# Mutating a minibinder against a Fur family peroxide stress regulator

The target is a Fur family transcriptional regulator from Fictibacillus, a peroxide stress response regulator, and the sequence here may cover just one domain. The site takes in its N-terminal residues, the helix that follows, and a second helix with its adjoining loop.

Target sequence: MRITPQRVLILKTIISMNRHLTAEEIHRELPSFITLATVYNNLKYFAELKLINELSFGSSCSKYELANSRHYHVICESCQRIADFNYPLLNEVEYAAAQVAHFKVNRHTLEFYGLCQECSRKNNE

Starting 66-residue minibinder: QPPPTFPEILKEMLQMLGDDVSDDDRVKIFHIAIKLYEKDIGPVPAKYYFLTDDEIKAFIKELLAQ

Backbone model:
Amino acid sequence: MRITPQRVLILKTIISMNRHLTAEEIHRELPSFITLATVYNNLKYFAELKLINELSFGSSCSKYELANSRHYHVICESCQRIADFNYPLLNEVEYAAAQVAHFKVNRHTLEFYGLCQECSRKNNE
Amino acid sequence: QPPPTFPEILKEMLQMLGDDVSDDDRVKIFHIAIKLYEKDIGPVPAKYYFLTDDEIKAFIKELLAQ
């Protein structure tokens, strides 16, 4: 088993902060002996295992969150802020898509794009 | 030489986390531990897939008391 103190500390940070975090934000909360490179390598590993989600949505800088598979996202196209939309998963829509397309459907995603309140207010200025 | 059991892996992770995590966060660790176990060792006993959050919390409390 590849449980290391470094991996547990990185997971603890993601769990405790319970928001969308960049690798740099995660790194800032860790002891200084854990390098940013170590953080990136572990985030890649956790994403491969589906323990976390990597969220880019067209941004140059990825954000990370614990994979709980129970929410969708709303993205500000101006500032790249990501908000959680904790609506029940639309499994009936997924099933309908499978029936209409004659596919075995394994998963779906749903993202909404627009402007957050701050960016919308600035756009009206 | 046999591989560690799921409870052994979970206990190790919980002990590394320390006491400053909430019971809700420990439930998150339970599910993470299942994924790690499946990746490196194999499936956990089926009963662990069907526990409610409250049953998971009770299991963790008993596990840490050992």

All the structures and binding effects below are computed, and none has been measured.

At the start, the binder's first helix lies against the target's Met1, Ile3, Pro5, Val8 and Lys12, and binder Asp20 forms a salt bridge with that lysine. Its second helix covers the target's Leu11, Ile15, Tyr45, Leu49 and Leu51 and also reaches Met1.

## Round 1: I29K

As long as I29K is included, the binder is predicted to underperform the starting design. Binder Ile29 rests against target Ile15, whereas the lysine variant cannot be placed reliably. A charge is probably a poor partner for that hydrocarbon side chain. The start remains the working design.

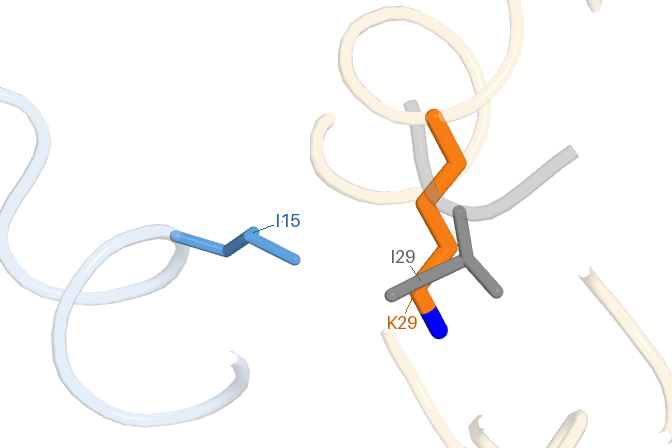
I29K beside target Ile15, with the old side chain gray, the new one orange and the target's residues blue. Each close-up shows one of several predicted models, with close polar atoms joined by dashes; the text counts only contacts that most of the models share.

## Round 2: K39L

The K39L variant's predicted grip is about as tight as before. Either side chain touches target Leu49, suggesting that lysine's carbon stem already does what leucine can. Binder Asp40 gains a hydrogen bond to the target's Met1 backbone, while binder Ile9 and Ile32 lose their contacts. Lys39 stays.

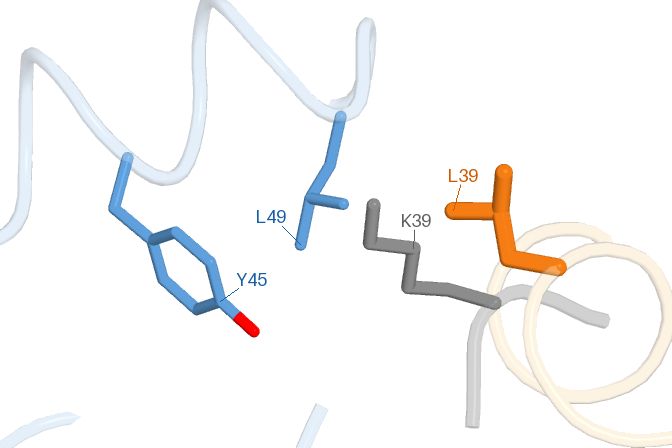
K39L with target Tyr45 and Leu49.

## Round 3: M16I+L36M

Once M16I+L36M is introduced, the modelled interaction strengthens. Binder Ile16 keeps methionine's contacts with target Pro5 and Val8 but leaves Ile3, which binder Glu12 now touches. Binder Met36 stays against target Tyr45 and trades Leu51 for Met1. A compact branch at 16 or a flexible chain at 36 could be responsible, and both are carried forward.

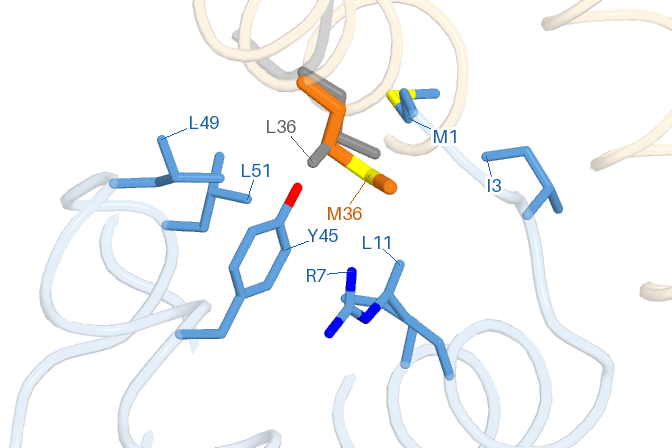
L36M among target residues including Met1, Tyr45 and Leu51.

## Round 4: M36F

With M36F included, the binder is expected to fall far behind the working design. Binder Met36 touches target Met1 and Tyr45, but phenylalanine yields no trustworthy bound structure. Since leucine and methionine both fit, the rigid ring is probably too bulky. Met36 stays.

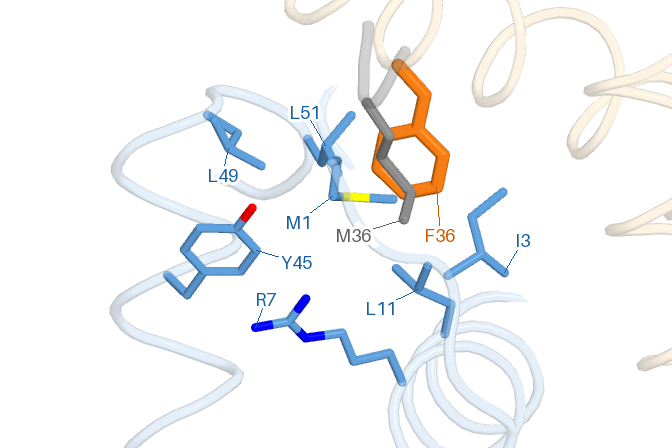
M36F near target Met1, Arg7, Leu11 and Tyr45.

## Round 5: I16N

The I16N variant's computed grip is far looser. Binder Ile16 covers target Pro5 and Val8, and with asparagine the binder finds no convincing placement. The likely cost is burying a polar amide against side chains that cannot hydrogen-bond to it. Ile16 stays.

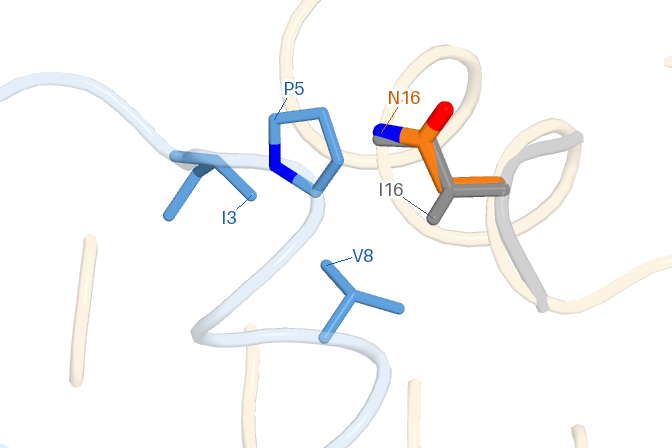
I16N facing target Ile3, Pro5 and Val8.

## Round 6: D40E

Once D40E is introduced, the predicted interaction strengthens. Both acids touch target Met1 and hydrogen-bond to Tyr45, but binder Met13 now reaches target Val8, and binder Met36 meets target Arg7. Glutamate's extra methylene may preserve the hydrogen bond while letting the helices settle more comfortably. Glu40 joins the working design.

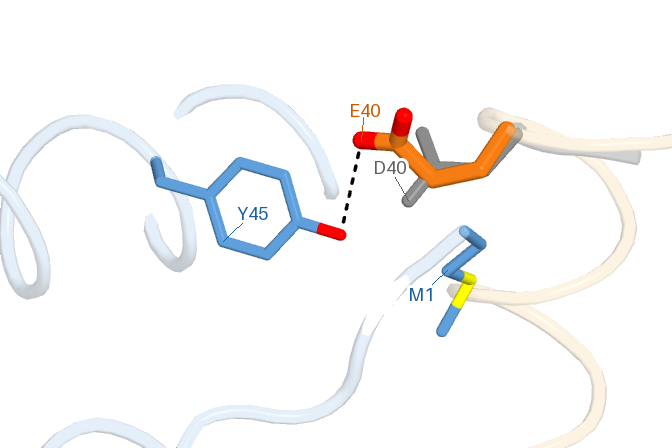
D40E with target Met1 and Tyr45.

## Round 7: L17M

As long as L17M is included, the binder is predicted to outbind the working design. Methionine keeps leucine's contacts with target Val8 and Lys12, including the backbone hydrogen bond, and adds Leu11, plausibly through its longer reach. Binder Ile16 gains target Leu9 and binder Ile32 gains target Ile15, although binder Val21 leaves Lys12. Met17 is carried forward.

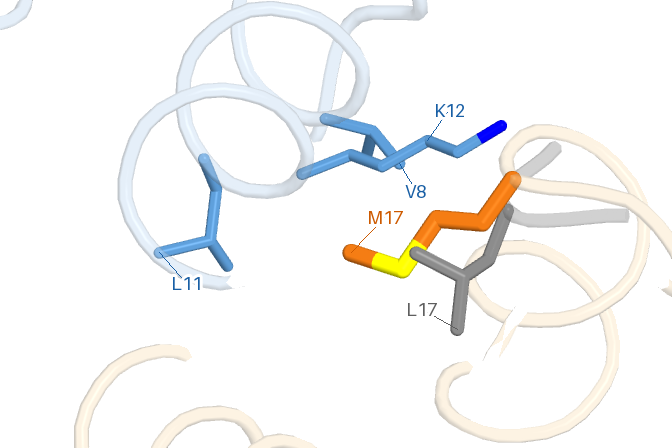
L17M beside target Val8, Leu11 and Lys12.

## Round 8: I9F+I32A+I41Y

The I9F+I32A+I41Y variant's modelled grip is essentially unchanged. Binder Phe9 touches target Ile3, as isoleucine does, and Tyr41 makes a new contact with target Arg2. Binder Ala32 retains target Leu11 and Leu51 but gives up Ile15, which binder Lys28 picks up.

Binder Lys35 gains a hydrogen bond to the target's Lys50 backbone, while Glu40 loses its bond to target Tyr45. The gains and losses may cancel, and the working design stays as it is.

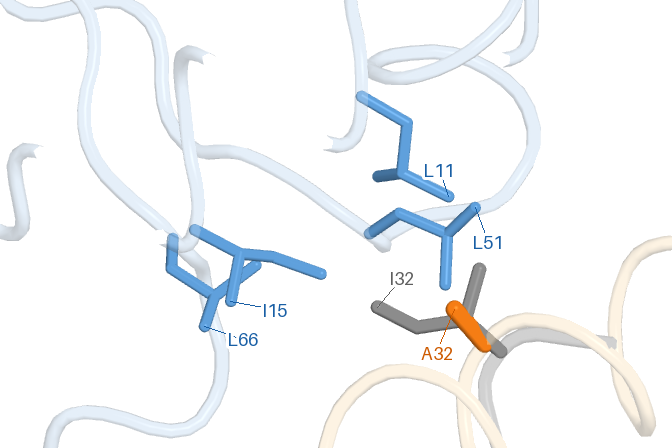
I32A with target Leu11, Ile15, Leu51 and Leu66.

## Round 9: I16L+K39G

Once I16L+K39G is introduced, the computed interaction weakens. Binder Leu16 holds target Pro5 and Val8 but misses Leu9, and Gly39 only grazes target Leu49. Binder Met36 switches from target Arg7 to Leu51. Leucine's different branching could matter, as could glycine's missing side chain and low helix propensity. Neither mutation is kept.

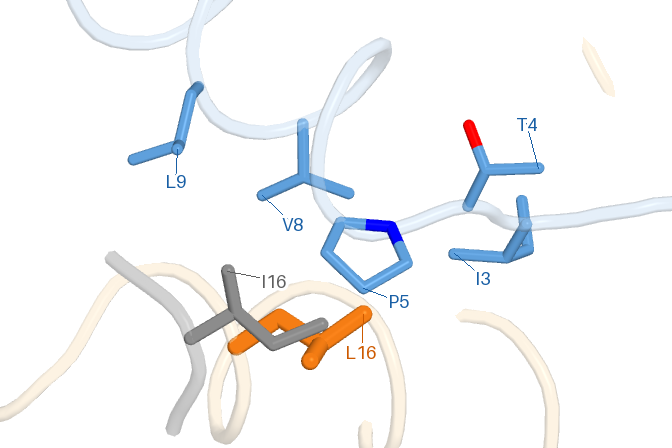
I16L near target Pro5, Val8 and Leu9.

## Round 10: I16K+I32M

With I16K+I32M included, the binder is expected to trail the working design. Binder Lys16 keeps target Val8 and hydrogen-bonds to the Ile3 backbone, but loses Pro5 and Leu9. Met32 preserves isoleucine's contacts, and Met36 adds target Leu51. Lost nonpolar contact at 16 looks the likelier cause, though it is not isolated here. Both are dropped.

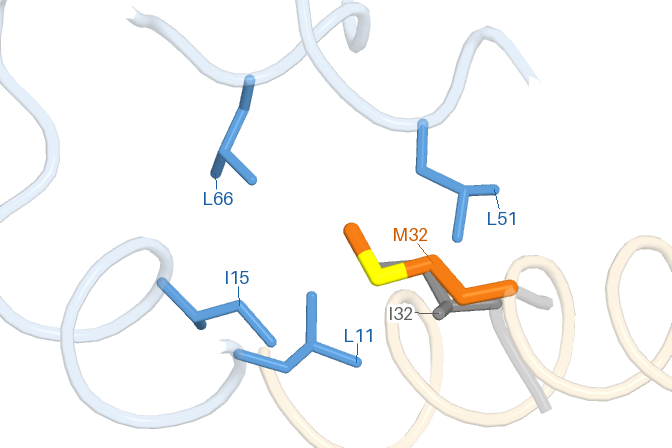
I32M facing target Leu11, Ile15, Leu51 and Leu66.

## Round 11: E12A+I16Y+D25N

The E12A+I16Y+D25N variant's predicted grip is looser. Binder position 12 has no persistent contact before or after, and Asn25 touches target Ile15 just as aspartate does. The visible difference is at binder Tyr16, which retains target Pro5 and Val8 but loses Leu9. Removing two negative charges could also contribute. None is kept.

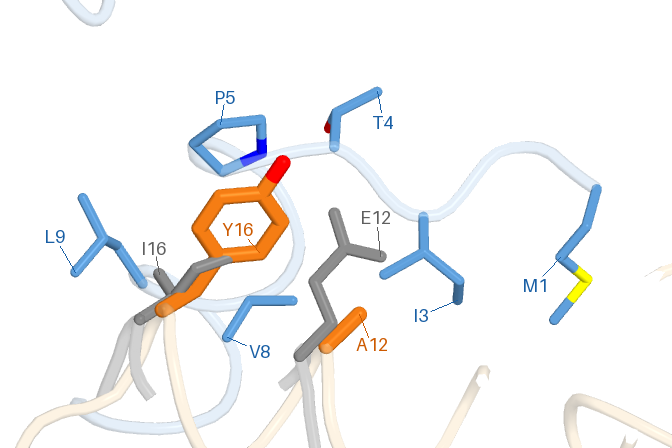
I16Y and E12A near target Met1, Ile3, Pro5, Val8 and Leu9.

## Round 12: I16W

Once I16W is introduced, the modelled interaction weakens. Despite its size, tryptophan touches only target Pro5 and Val8, losing Leu9 as leucine and tyrosine do. This single mutation suggests that the patch rewards shape more than hydrophobic bulk. Ile16 stays.

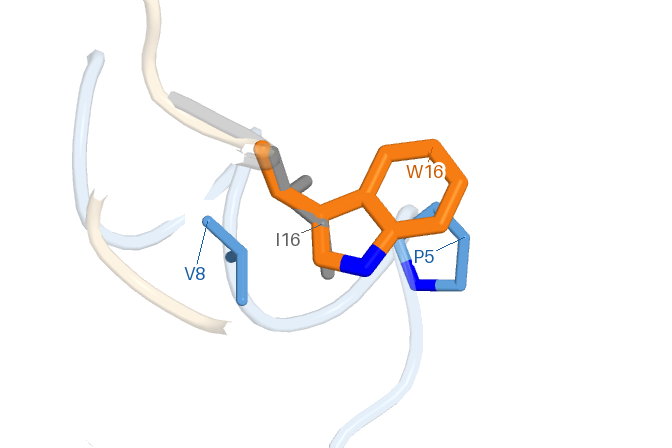
I16W with target Pro5 and Val8, the old binder laid onto the new pose.

## Round 13: E12M+M17V+I32A

As long as E12M+M17V+I32A is included, the binder is predicted to outbind the working design. Binder Met12 settles against target Ile3, where glutamate has no lasting contact. Val17 gives up target Val8 and Leu11 but keeps Lys12 and the backbone hydrogen bond. Ala32 releases target Ile15 while holding Leu11 and Leu51.

Meanwhile, binder Val21 returns to target Lys12, and binder Lys28 reaches target Ile15 and Leu66. The smaller side chains may let their neighbors approach, but no single mutation can take the credit. All three are carried forward.

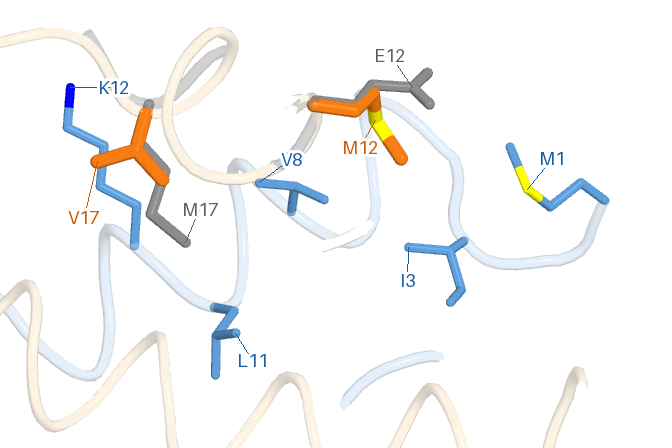
M17V and E12M with target Ile3, Val8, Leu11 and Lys12.

## Round 14: E40K

The E40K variant's computed grip is far looser. Binder Glu40 lies against target Arg2 and Ile3 and hydrogen-bonds to Tyr45, while lysine gives no dependable complex. Reversing the charge removes a hydrogen-bond acceptor and probably brings repulsion from the target's Arg2 and Arg7. Glu40 stays.

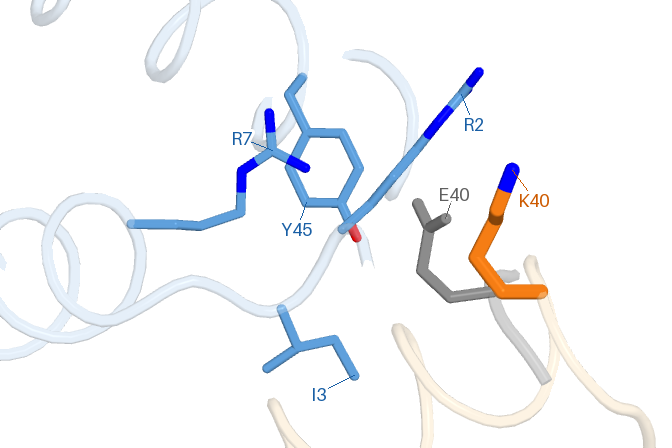
E40K laid onto the earlier design's pose, with target Arg2, Ile3, Arg7 and Tyr45.

## Round 15: I9F+I16M+V17M

Once I9F+I16M+V17M is introduced, the predicted interaction weakens. Binder position 9 moves from target Met1 to Ile3. Met16 keeps target Val8 but trades Pro5 and Leu9 for Ile3, and Met17 regains target Val8 and Leu11.

Binder Glu40 gains a salt bridge with target Arg2, and Met36 reaches target Leu51. However, binder Met12, Met13 and Val21 lose target Ile3, Val8 and Lys12, respectively. Crowding around Ile3 is one possible explanation. The set is dropped.

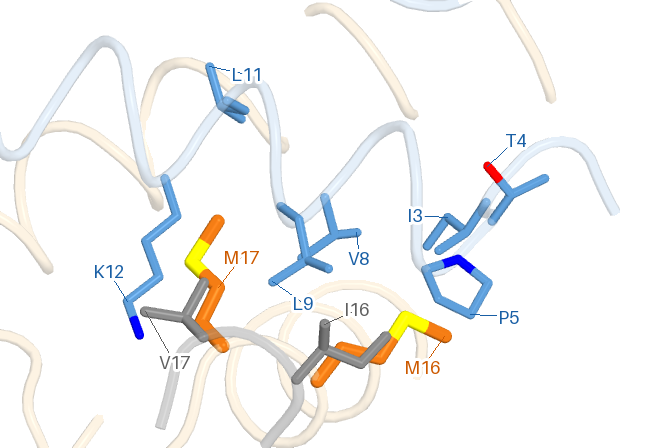
I16M and V17M along target Ile3, Pro5, Val8, Leu9, Leu11 and Lys12.

## Round 16: A32W

With A32W included, the binder is expected to perform far worse than the working design. Binder Ala32 nestles against target Leu11 and Leu51, and tryptophan leaves the binding arrangement unresolved. Isoleucine and methionine fit here in earlier variants, so the indole probably exceeds the available room. Ala32 stays.

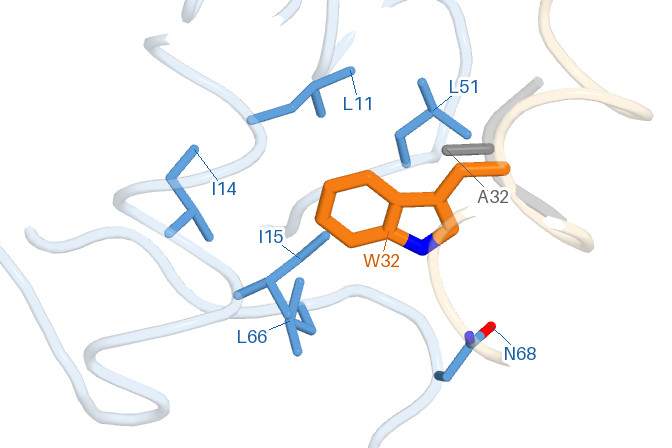
A32W among target Leu11, Ile14, Ile15, Leu51 and Leu66.

## Round 17: A32L+E40S

The A32L+E40S variant's modelled grip is far looser, and the binder shifts on the target. Binder Leu32 keeps target Leu11 but loses Leu51. Ser40 still touches target Ile3 and hydrogen-bonds to the Met1 backbone, but loses Arg2 and Tyr45.

Binder Met36 and Lys39 gain contacts, including with target Met1, while binder Ile9 leaves Met1, and Met12 and Met13 leave target Ile3. Either mutation could drive the shift, and neither is kept.

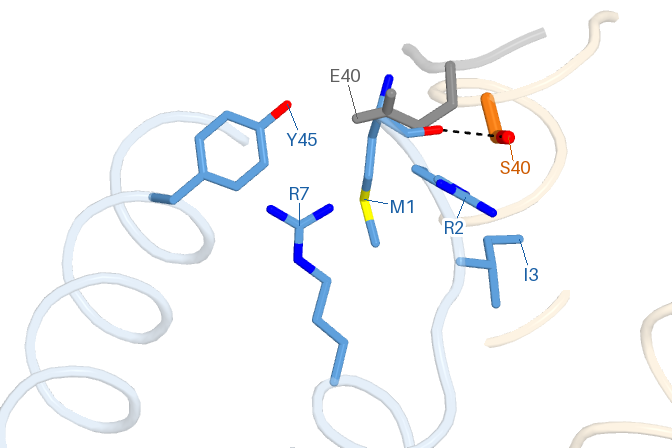
E40S with target Met1, Arg2, Ile3, Arg7 and Tyr45.

## The final design

The best design overall comes from round 13 and is predicted to bind far better than the start. Its net mutations are E12M+M16I+L17V+I32A+L36M+D40E.

Final sequence: QPPPTFPEILKMMLQIVGDDVSDDDRVKIFHAAIKMYEKEIGPVPAKYYFLTDDEIKAFIKELLAQ

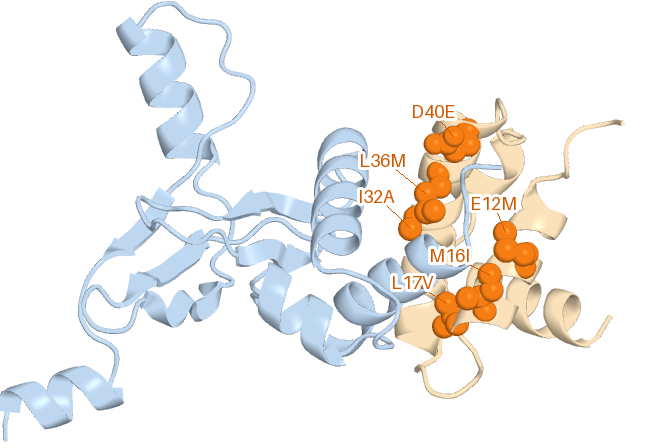
The whole final complex, with the target pale blue, the binder pale orange and side chains that differ from the start as orange spheres.

## What this target wants from a binder

The predictions favor a mostly nonpolar face with a few polar anchors. On the binder's first helix, that means isoleucine at 16 over target Pro5, Val8 and Leu9, with methionines at 12 and 13 against target Ile3. Methionine or valine can serve at 17, depending on the accompanying mutations. Its backbone and binder Asp20 hold target Lys12.

On the second helix, they favor keeping Ile29, a modest nonpolar side chain at 32 facing target Leu11 and Leu51, and flexible methionine at 36. Position 40 does best with glutamate, which hydrogen-bonds to target Tyr45 near the arginines. At 39, lysine and leucine serve about equally against target Leu49.

The clearest predicted penalties come from large rings at 32 or 36, asparagine at 16 and positive charge at 40. Lysine at 29 and tryptophan at 16 carry smaller predicted costs but are also worth avoiding.